# Fitting an antibody to a cold shock domain

The target was a cold shock domain-containing protein from Gammaproteobacteria, and the site was a patch of aromatic rings bordered by polar and charged side chains.

Target sequence: MQRGDEYQPSDNLGGGEKTGSISDMVYSKGYGFIYSPGFDDNIFFHASGVEDNLFNDLHEGMDVCFSVERGNRGLVATGVKKV

Starting antibody Fv: VH: QVQLVQSGAEVRKPGASVKVSCKASGDTLSKPDFSWVRQAPGQGLEWMGSIYTFIDRIAYAQKFQGRVTITADESTSTAYMELSSLRSEDTAIYYCARSTFRQSEFVSWGKGTLVTVSS VL: DIQMTQSPSTLSASIGDRVTITCRASEGIRDELAWYQQKPGKAPKLLIYKASKLDSGAPSRFSGSGSGTDFTLTISSLQPDDFATYYCQQELDAYSTFGGGTKLEIK

Predicted structure:
Amino acid sequence: MQRGDEYQPSDNLGGGEKTGSISDMVYSKGYGFIYSPGFDDNIFFHASGVEDNLFNDLHEGMDVCFSVERGNRGLVATGVKKV
Amino acid sequence: QVQLVQSGAEVRKPGASVKVSCKASGDTLSKPDFSWVRQAPGQGLEWMGSIYTFIDRIAYAQKFQGRVTITADESTSTAYMELSSLRSEDTAIYYCARSTFRQSEFVSWGKGTLVTVSS
Amino acid sequence: DIQMTQSPSTLSASIGDRVTITCRASEGIRDELAWYQQKPGKAPKLLIYKASKLDSGAPSRFSGSGSGTDFTLTISSLQPDDFATYYCQQELDAYSTFGGGTKLEIK
Repeated sequence: MQRGDEYQPSDNLGGGEKTGSISDMVYSKGYGFIYSPGFDDNIFFHASGVEDNLFNDLHEGMDVCFSVERGNRGLVATGVKKV
Repeated sequence: QVQLVQSGAEVRKPGASVKVSCKASGDTLSKPDFSWVRQAPGQGLEWMGSIYTFIDRIAYAQKFQGRVTITADESTSTAYMELSSLRSEDTAIYYCARSTFRQSEFVSWGKGTLVTVSS
Repeated sequence: DIQMTQSPSTLSASIGDRVTITCRASEGIRDELAWYQQKPGKAPKLLIYKASKLDSGAPSRFSGSGSGTDFTLTISSLQPDDFATYYCQQELDAYSTFGGGTKLEIK
């Protein structure tokens, strides 16, 4: 079991498509967050990570599917689309 | 709770550049977003651009694209705005304003920096 | 660029009046609109955010309404401290625009 200052995510980085629900939308700044049960924290996504440029059609509570990758500041959702 | 301290007034000749600083203090938020808004004498507020440090993005108003550069030093909580190729119509008070990563509204404003451009 | 058309540009009113100022966006902005008050020689002060939410530092006589493209700031009973210039502001997809302002003057 790892201890110390180093963060090491225990989430589902691999293995294809994930599902979740949008927890927050920050339309003014062009990003949002997704709740997904397999992850310790809500997952950040940019408007550019939403398929077909449909960011403005998403809203809080909407079910989505997505892929996850590691960004500079933690996990980032990509390929975000409505289920 | 957050105080924004701007650098002092500046006088410049046409064609020069000016750089204004804005230091945030008093708030524990880790990554403030900074915006620059100017106001010419007797005129309204004009958004120039913003740096969104949470998402590493900079946006500039079309009018200022190519003349304005906005930067931030996260270690000192200080934002900078540099305006180049100055003209007399750039004479204005330059405000910095701060928002949080979840809210876009400008809850904190600096007192403004007067920039005077005269020959 | 989203344009914000604010009206009237100047408004004369008496203490105790109900005052209404409007702001129209050139395209839908949901509720992503703020209202600011500015007095001469001072920085703007936030009054309303998210179209209708009162900032904790703003008097309760101020209220905001609207969504989409049409927004209203209301002062229910004008006080001497309310003679100022008012600005609406939108921010969408990282870009922002202010309205042209409404100067509220004593009649």

The site comprised Tyr27, Ser28, Lys29 and Asn56 in helices, Asp24, Val26, Tyr31, Phe33 and Phe44 in strands, and Glu60 and Arg73 in loops. Binder residues are labelled heavy or light, and all others belong to the target. Numbering runs sequentially along each chain and follows no antibody scheme.

Every structure and binding outcome here was predicted by a model, and none was measured. Each step made several swaps in the parent, meaning the best design so far, so no swap was judged alone.

## The binding loops of both chains

The first step made heavy I55Y and R102W with light Y95W. The starting antibody could not be placed reliably on the target, so the old residues had no known partners. With these larger aromatics, the binder was predicted to bind about as well as before. Its placement stayed uncertain, and the parent was kept.

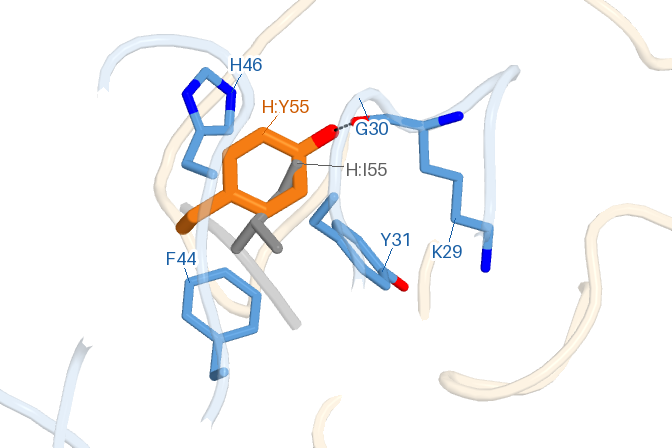
Heavy I55Y is shown near target Lys29, Tyr31 and Phe44, with the old side chain gray, the new one orange and target residues blue. Throughout, dashed lines are the polar contacts of just the one model drawn; the discussion ignores those that don't recur across predictions.

Heavy Y52K and Q103R with light R30N came next, redistributing positive charge among the loops. This was likely a poorer binder than the parent, and it was dropped. There were no dependable contacts to explain why.

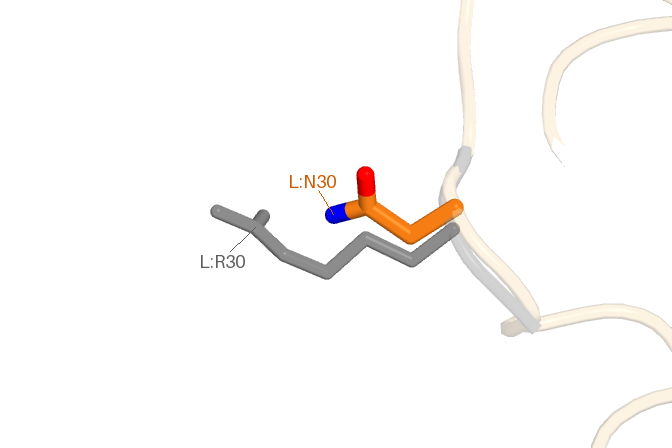
Light R30N is shown with the old binder laid onto the new pose and no target residue near enough to draw.

Heavy S99Y and Q103N with light L92F altered the third loop of each chain. Predicted engagement with the target faded, and the parent stayed. Again, the model settled on no arrangement that could supply a reason.

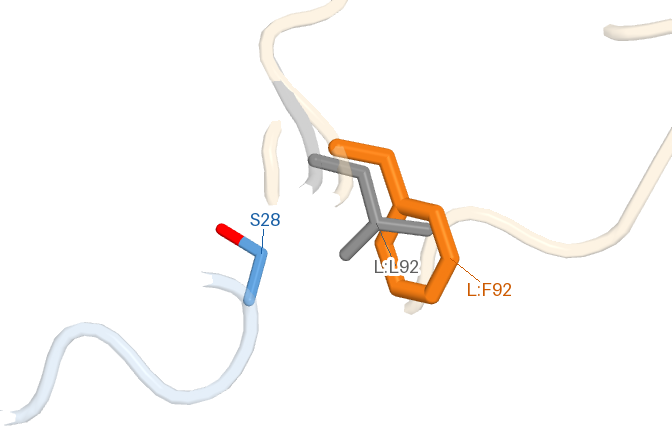
Light L92F is shown beside target Ser28, with the old binder laid onto the new pose.

Heavy F54Y and F101W modified two rings, while light L92S removed a hydrophobic side chain. Computed affinity came out about even with the parent's. The position on the target remained unresolved, and the swaps were not kept.

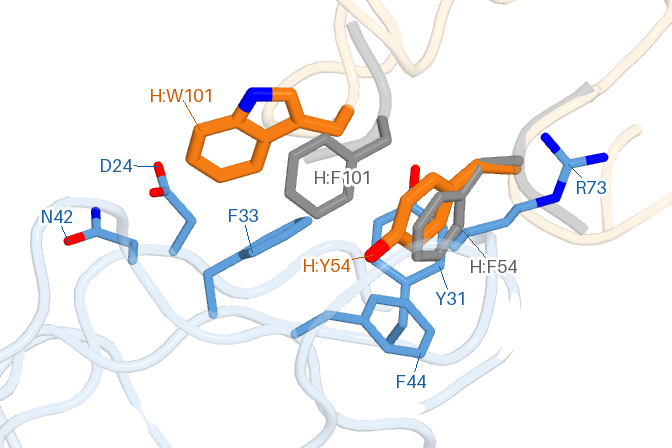
Heavy F101W and F54Y are shown near target Tyr31, Phe33, Phe44 and Arg73, with the old binder laid onto the new pose.

Heavy T53E and R102V with light R30L made the loops more negative. The binder ended up with much the same predicted binding and still no trustworthy placement, so the starting design remained the parent.

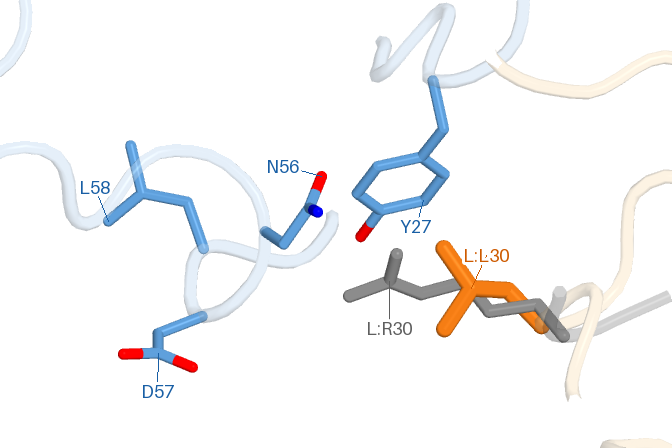
Light R30L is shown near target Tyr27, Asn56, Asp57 and Leu58.

Heavy F101Y and Q103S with light R30K and D93E kept each residue within its chemical family. This was predicted to be a far better binder, and it became the parent.

A definite interface now appeared. Heavy Tyr101 lay against Phe33 and made a backbone hydrogen bond to Tyr31, while heavy Ser103 made a backbone hydrogen bond to Lys29. Light Lys30 rested on Tyr27 and hydrogen-bonded to the backbone of Asn56, whereas light Glu93 only grazed Ser28. The small serine may have let the third heavy loop approach closely enough for backbone bonding, though the gain belonged to the four swaps together.

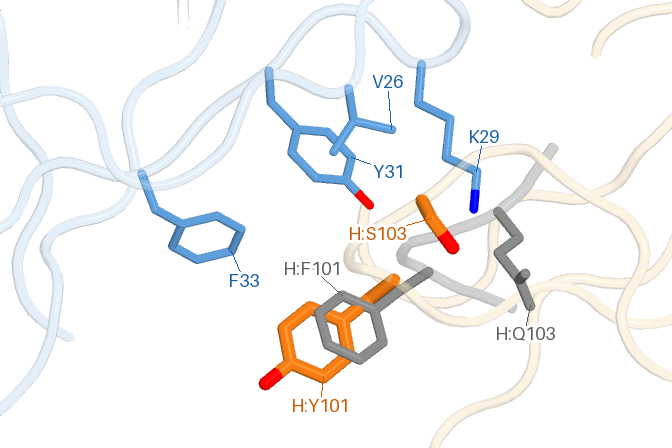
Heavy F101Y and Q103S are shown with target Val26, Lys29, Tyr31 and Phe33.

## Around target Ser28 and Lys29

Heavy Y52R, R57L and S99L all changed neighbours of Lys29. Heavy Tyr52 had leaned on this lysine, heavy Arg57 had hydrogen-bonded to its backbone, and heavy Ser99 had also hydrogen-bonded to it. Modelled engagement fell sharply, and the variant was discarded. It had no reliable placement. A lysine's charged tip favors oxygen partners, so removing a hydroxyl while bringing in a nearby arginine plausibly made its surroundings inhospitable.

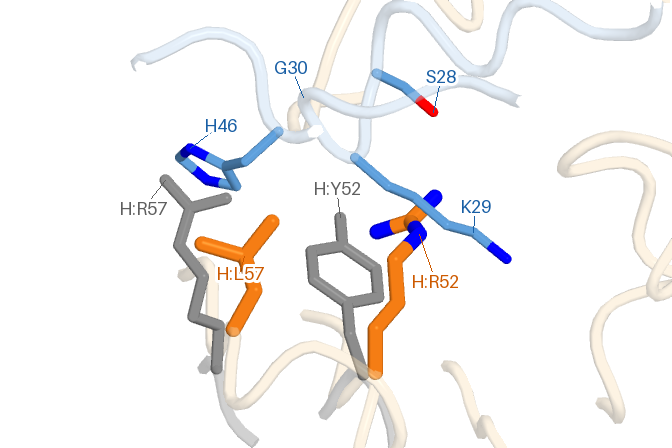
Heavy Y52R and R57L are shown near target Ser28, Lys29 and His46, with the variant laid onto the parent's pose.

The next step combined heavy T53S and S103Y with light E91S. Heavy Thr53 had only brushed Arg73, as light Glu91 had Ser28, while heavy Ser103 held its backbone bond to Lys29. Predicted affinity came out far behind that of the parent, which was retained. No clear interface survived. Tyrosine can make the same backbone bonds as serine, so its bulk was a reasonable suspect, consistent with the earlier poor showing of glutamine, arginine and asparagine there.

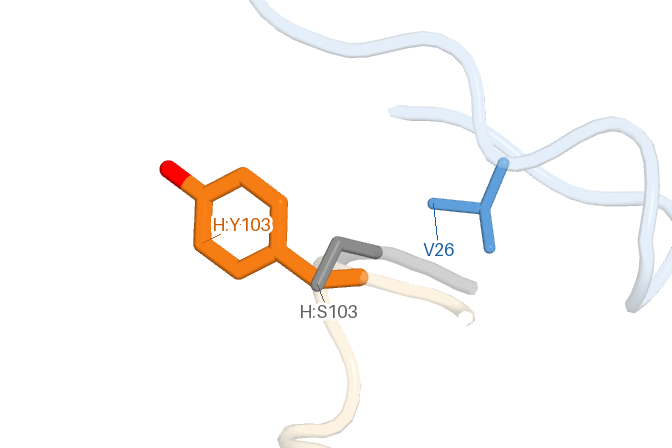
Heavy S103Y is shown beside target Val26.

Heavy R102K with light E91Y and S96F followed. Heavy Arg102 had skimmed Asp24 and Val26, light Glu91 had skimmed Ser28, and light Ser96 had no consistent partner. The binder ended up binding better in the prediction, and all three swaps were carried forward.

Heavy Lys102 now lay against Phe33 and light Phe96 against Ser28, although light Tyr91 still hardly reached Ser28. The unchanged heavy Ile55 also gained packing on Lys29. The benefit probably came from filling space at loosely engaged positions.

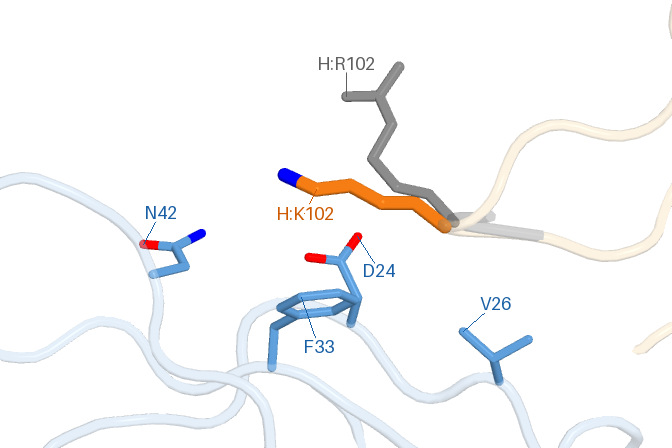
Heavy R102K is shown with target Asp24, Val26, Phe33 and Asn42.

## Salt bridges and neighbouring hydrogen bonds

Heavy T100Y, Y101V and S104Y were then joined by light K50R. Heavy Thr100 had made a backbone hydrogen bond to Lys29, heavy Tyr101 had engaged Tyr31 and Phe33, and heavy Ser104 had hydrogen-bonded to Ser28. Light Lys50 had formed a salt bridge, a pairing of opposite charges, with Glu60. The result was likely a far poorer binder and was set aside. The model could no longer place it securely, perhaps because the loop had lost its ring against Phe33 and gained rings where room was scarce.

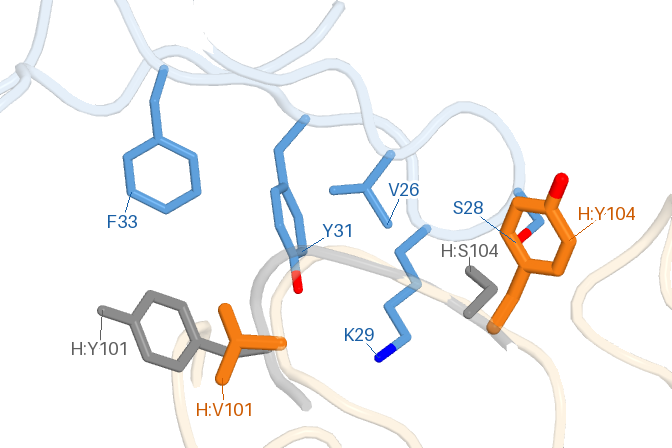
Heavy Y101V and S104Y are shown with target Ser28, Lys29, Tyr31 and Phe33.

Heavy D33Y came with light K30R and Y91R. Heavy Asp33 had formed a salt bridge with Lys29, light Lys30 had contacted Tyr27, His59 and the backbone of Asn56, and light Tyr91 had grazed Ser28. Predicted engagement weakened greatly, so the parent stood. The variant's contacts could not be trusted, but taking away the negative partner of Lys29 and adding positive charge near Ser28 offered a plausible explanation.

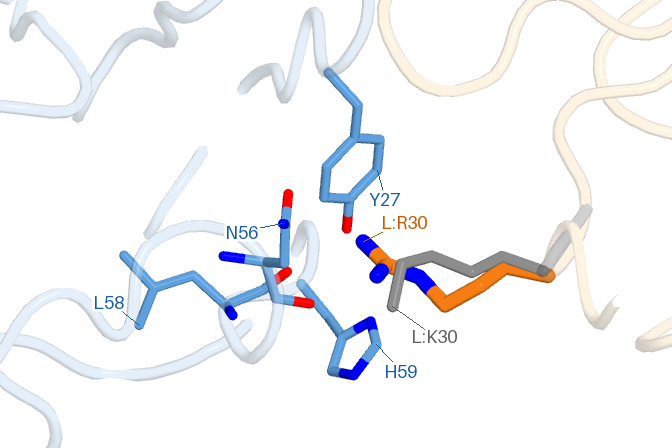
Light K30R is shown near target Tyr27, Asn56 and His59, with the variant laid onto the parent's pose.

Another step made heavy Y52F and S99V with light K50N and E93D. The old heavy residues had both contacted Lys29, while light Lys50 had paired with Glu60 and light Glu93 had brushed Ser28. Computed affinity came out behind the parent's, and the swaps were dropped.

Heavy Phe52 still pressed on Lys29, and light Asp93 stayed marginal. However, heavy Val99 lacked the hydroxyl for bonding to Lys29, and the shorter, neutral light Asn50 lost Glu60. Those missing polar contacts were the likeliest cost.

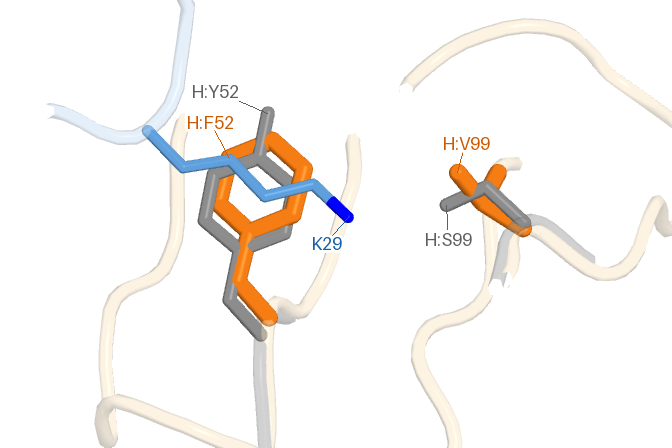
Heavy Y52F and S99V are shown around target Lys29.

Heavy Y52F was tried again, now with heavy T53N and S104A. In the parent, heavy Tyr52 lay on Lys29, heavy Thr53 had no lasting contact, and heavy Ser104 hydrogen-bonded to Ser28. With these swaps the binder was expected to bind better, and it became the parent.

Heavy Phe52 preserved the packing, heavy Asn53 found no stable partner, and heavy Ala104 only skimmed Ser28 and Lys29. Meanwhile, light Tyr91 gained a backbone hydrogen bond to Ser28. That target serine had thus changed partners, possibly because the smaller alanine let it settle toward the light chain.

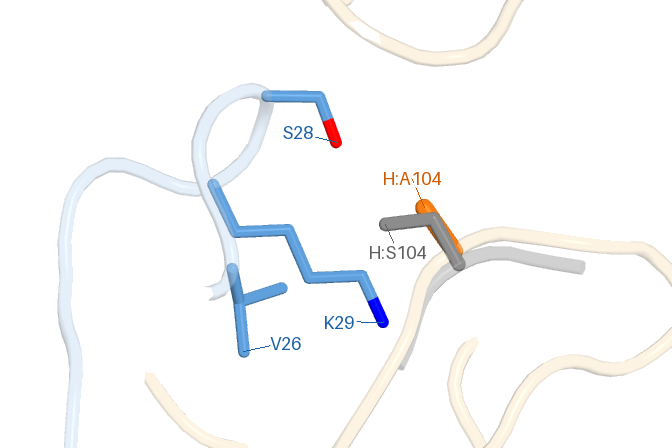
Heavy S104A is shown with target Val26, Ser28 and Lys29.

## The aromatic face and its rim

Heavy F54M, S99A and Y101W were combined with light A94L. Heavy Phe54 had nestled against Tyr31, Phe33 and Phe44, with a backbone hydrogen bond to Arg73. Heavy Ser99 had bonded to Lys29, heavy Tyr101 had met Tyr31 and Phe33, and light Ala94 had grazed Ser28. This was likely a poorer binder than the parent and was not kept.

Heavy Trp101 and light Leu94 matched the old contacts, and heavy Lys102 regained packing on Phe33. But heavy Met54 lost Phe33, heavy Ile55 lost Phe44, and the hydrogen bonds from heavy position 99 and light Tyr91 disappeared. A flexible methionine probably covered the aromatic face less well than a ring did, and the missing hydroxyl may again have mattered.

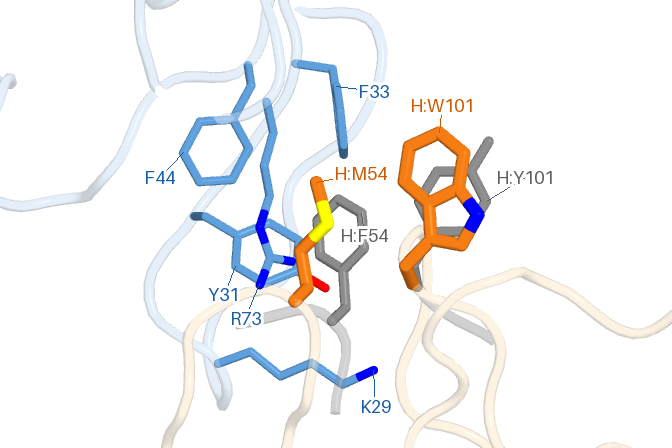
Heavy F54M and Y101W are shown with target Tyr31, Phe33, Phe44 and Arg73.

Heavy R57T was paired with light L92I and A94L. Heavy Arg57 had reached the backbone of Lys29, light Leu92 had rested on Tyr27 and bonded backbone to backbone with Ser28, and light Ala94 had scarcely met Ser28. Predicted affinity fell behind, leaving the parent in place.

Both light positions kept their contacts, but heavy Thr57 had no steady partner and heavy Ile55 lost Phe44. Threonine was probably too short to stand in for arginine. Light A94L could not be cleared, however, since both variants carrying it lost that Phe44 packing.

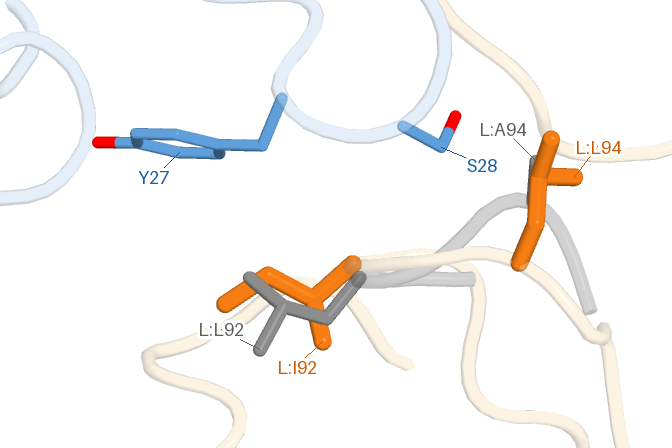
Light L92I and A94L are shown beside target Tyr27 and Ser28.

## The interface as a whole

The best design carried heavy Y52F, T53N, F101Y, R102K, Q103S and S104A, with light R30K, E91Y, D93E and S96F. It was predicted to bind far better than the start, through a confidently modelled interface.

Final sequence: VH: QVQLVQSGAEVRKPGASVKVSCKASGDTLSKPDFSWVRQAPGQGLEWMGSIFNFIDRIAYAQKFQGRVTITADESTSTAYMELSSLRSEDTAIYYCARSTYKSAEFVSWGKGTLVTVSS VL: DIQMTQSPSTLSASIGDRVTITCRASEGIKDELAWYQQKPGKAPKLLIYKASKLDSGAPSRFSGSGSGTDFTLTISSLQPDDFATYYCQQYLEAYFTFGGGTKLEIK

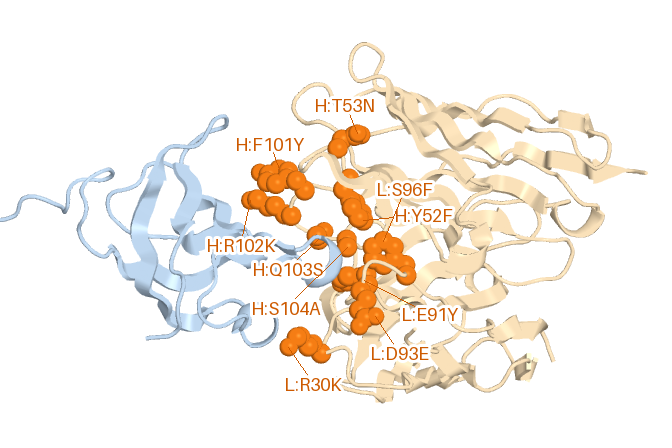
The whole final complex is shown with the target pale blue, the binder pale orange and side chains that differ from the start as orange spheres.

The predictions favored a close, partly polar enclosure for Lys29: a carboxylate at heavy 33, a serine hydroxyl at heavy 99, an aromatic ring at heavy 52 and a long hydrogen-bond donor at heavy 57. Backbone bonds from heavy Thr100 and Ser103 completed it, with small side chains preferred at heavy 103 and 104.

Against Tyr31, Phe33 and Phe44, they favored rings at heavy 54 and 101 alongside the hydrophobic heavy Ile55. Light Lys30, Glu32 and Leu92 covered Tyr27, light Tyr91, Leu92 and Phe96 held Ser28, and light Lys50 paired with Glu60.

Within the limits of swaps tested in groups, the predictions argued against bulk at heavy 100, 103 or 104, against losing the rings on the aromatic face, and against removing the polar partners of Lys29 or Glu60.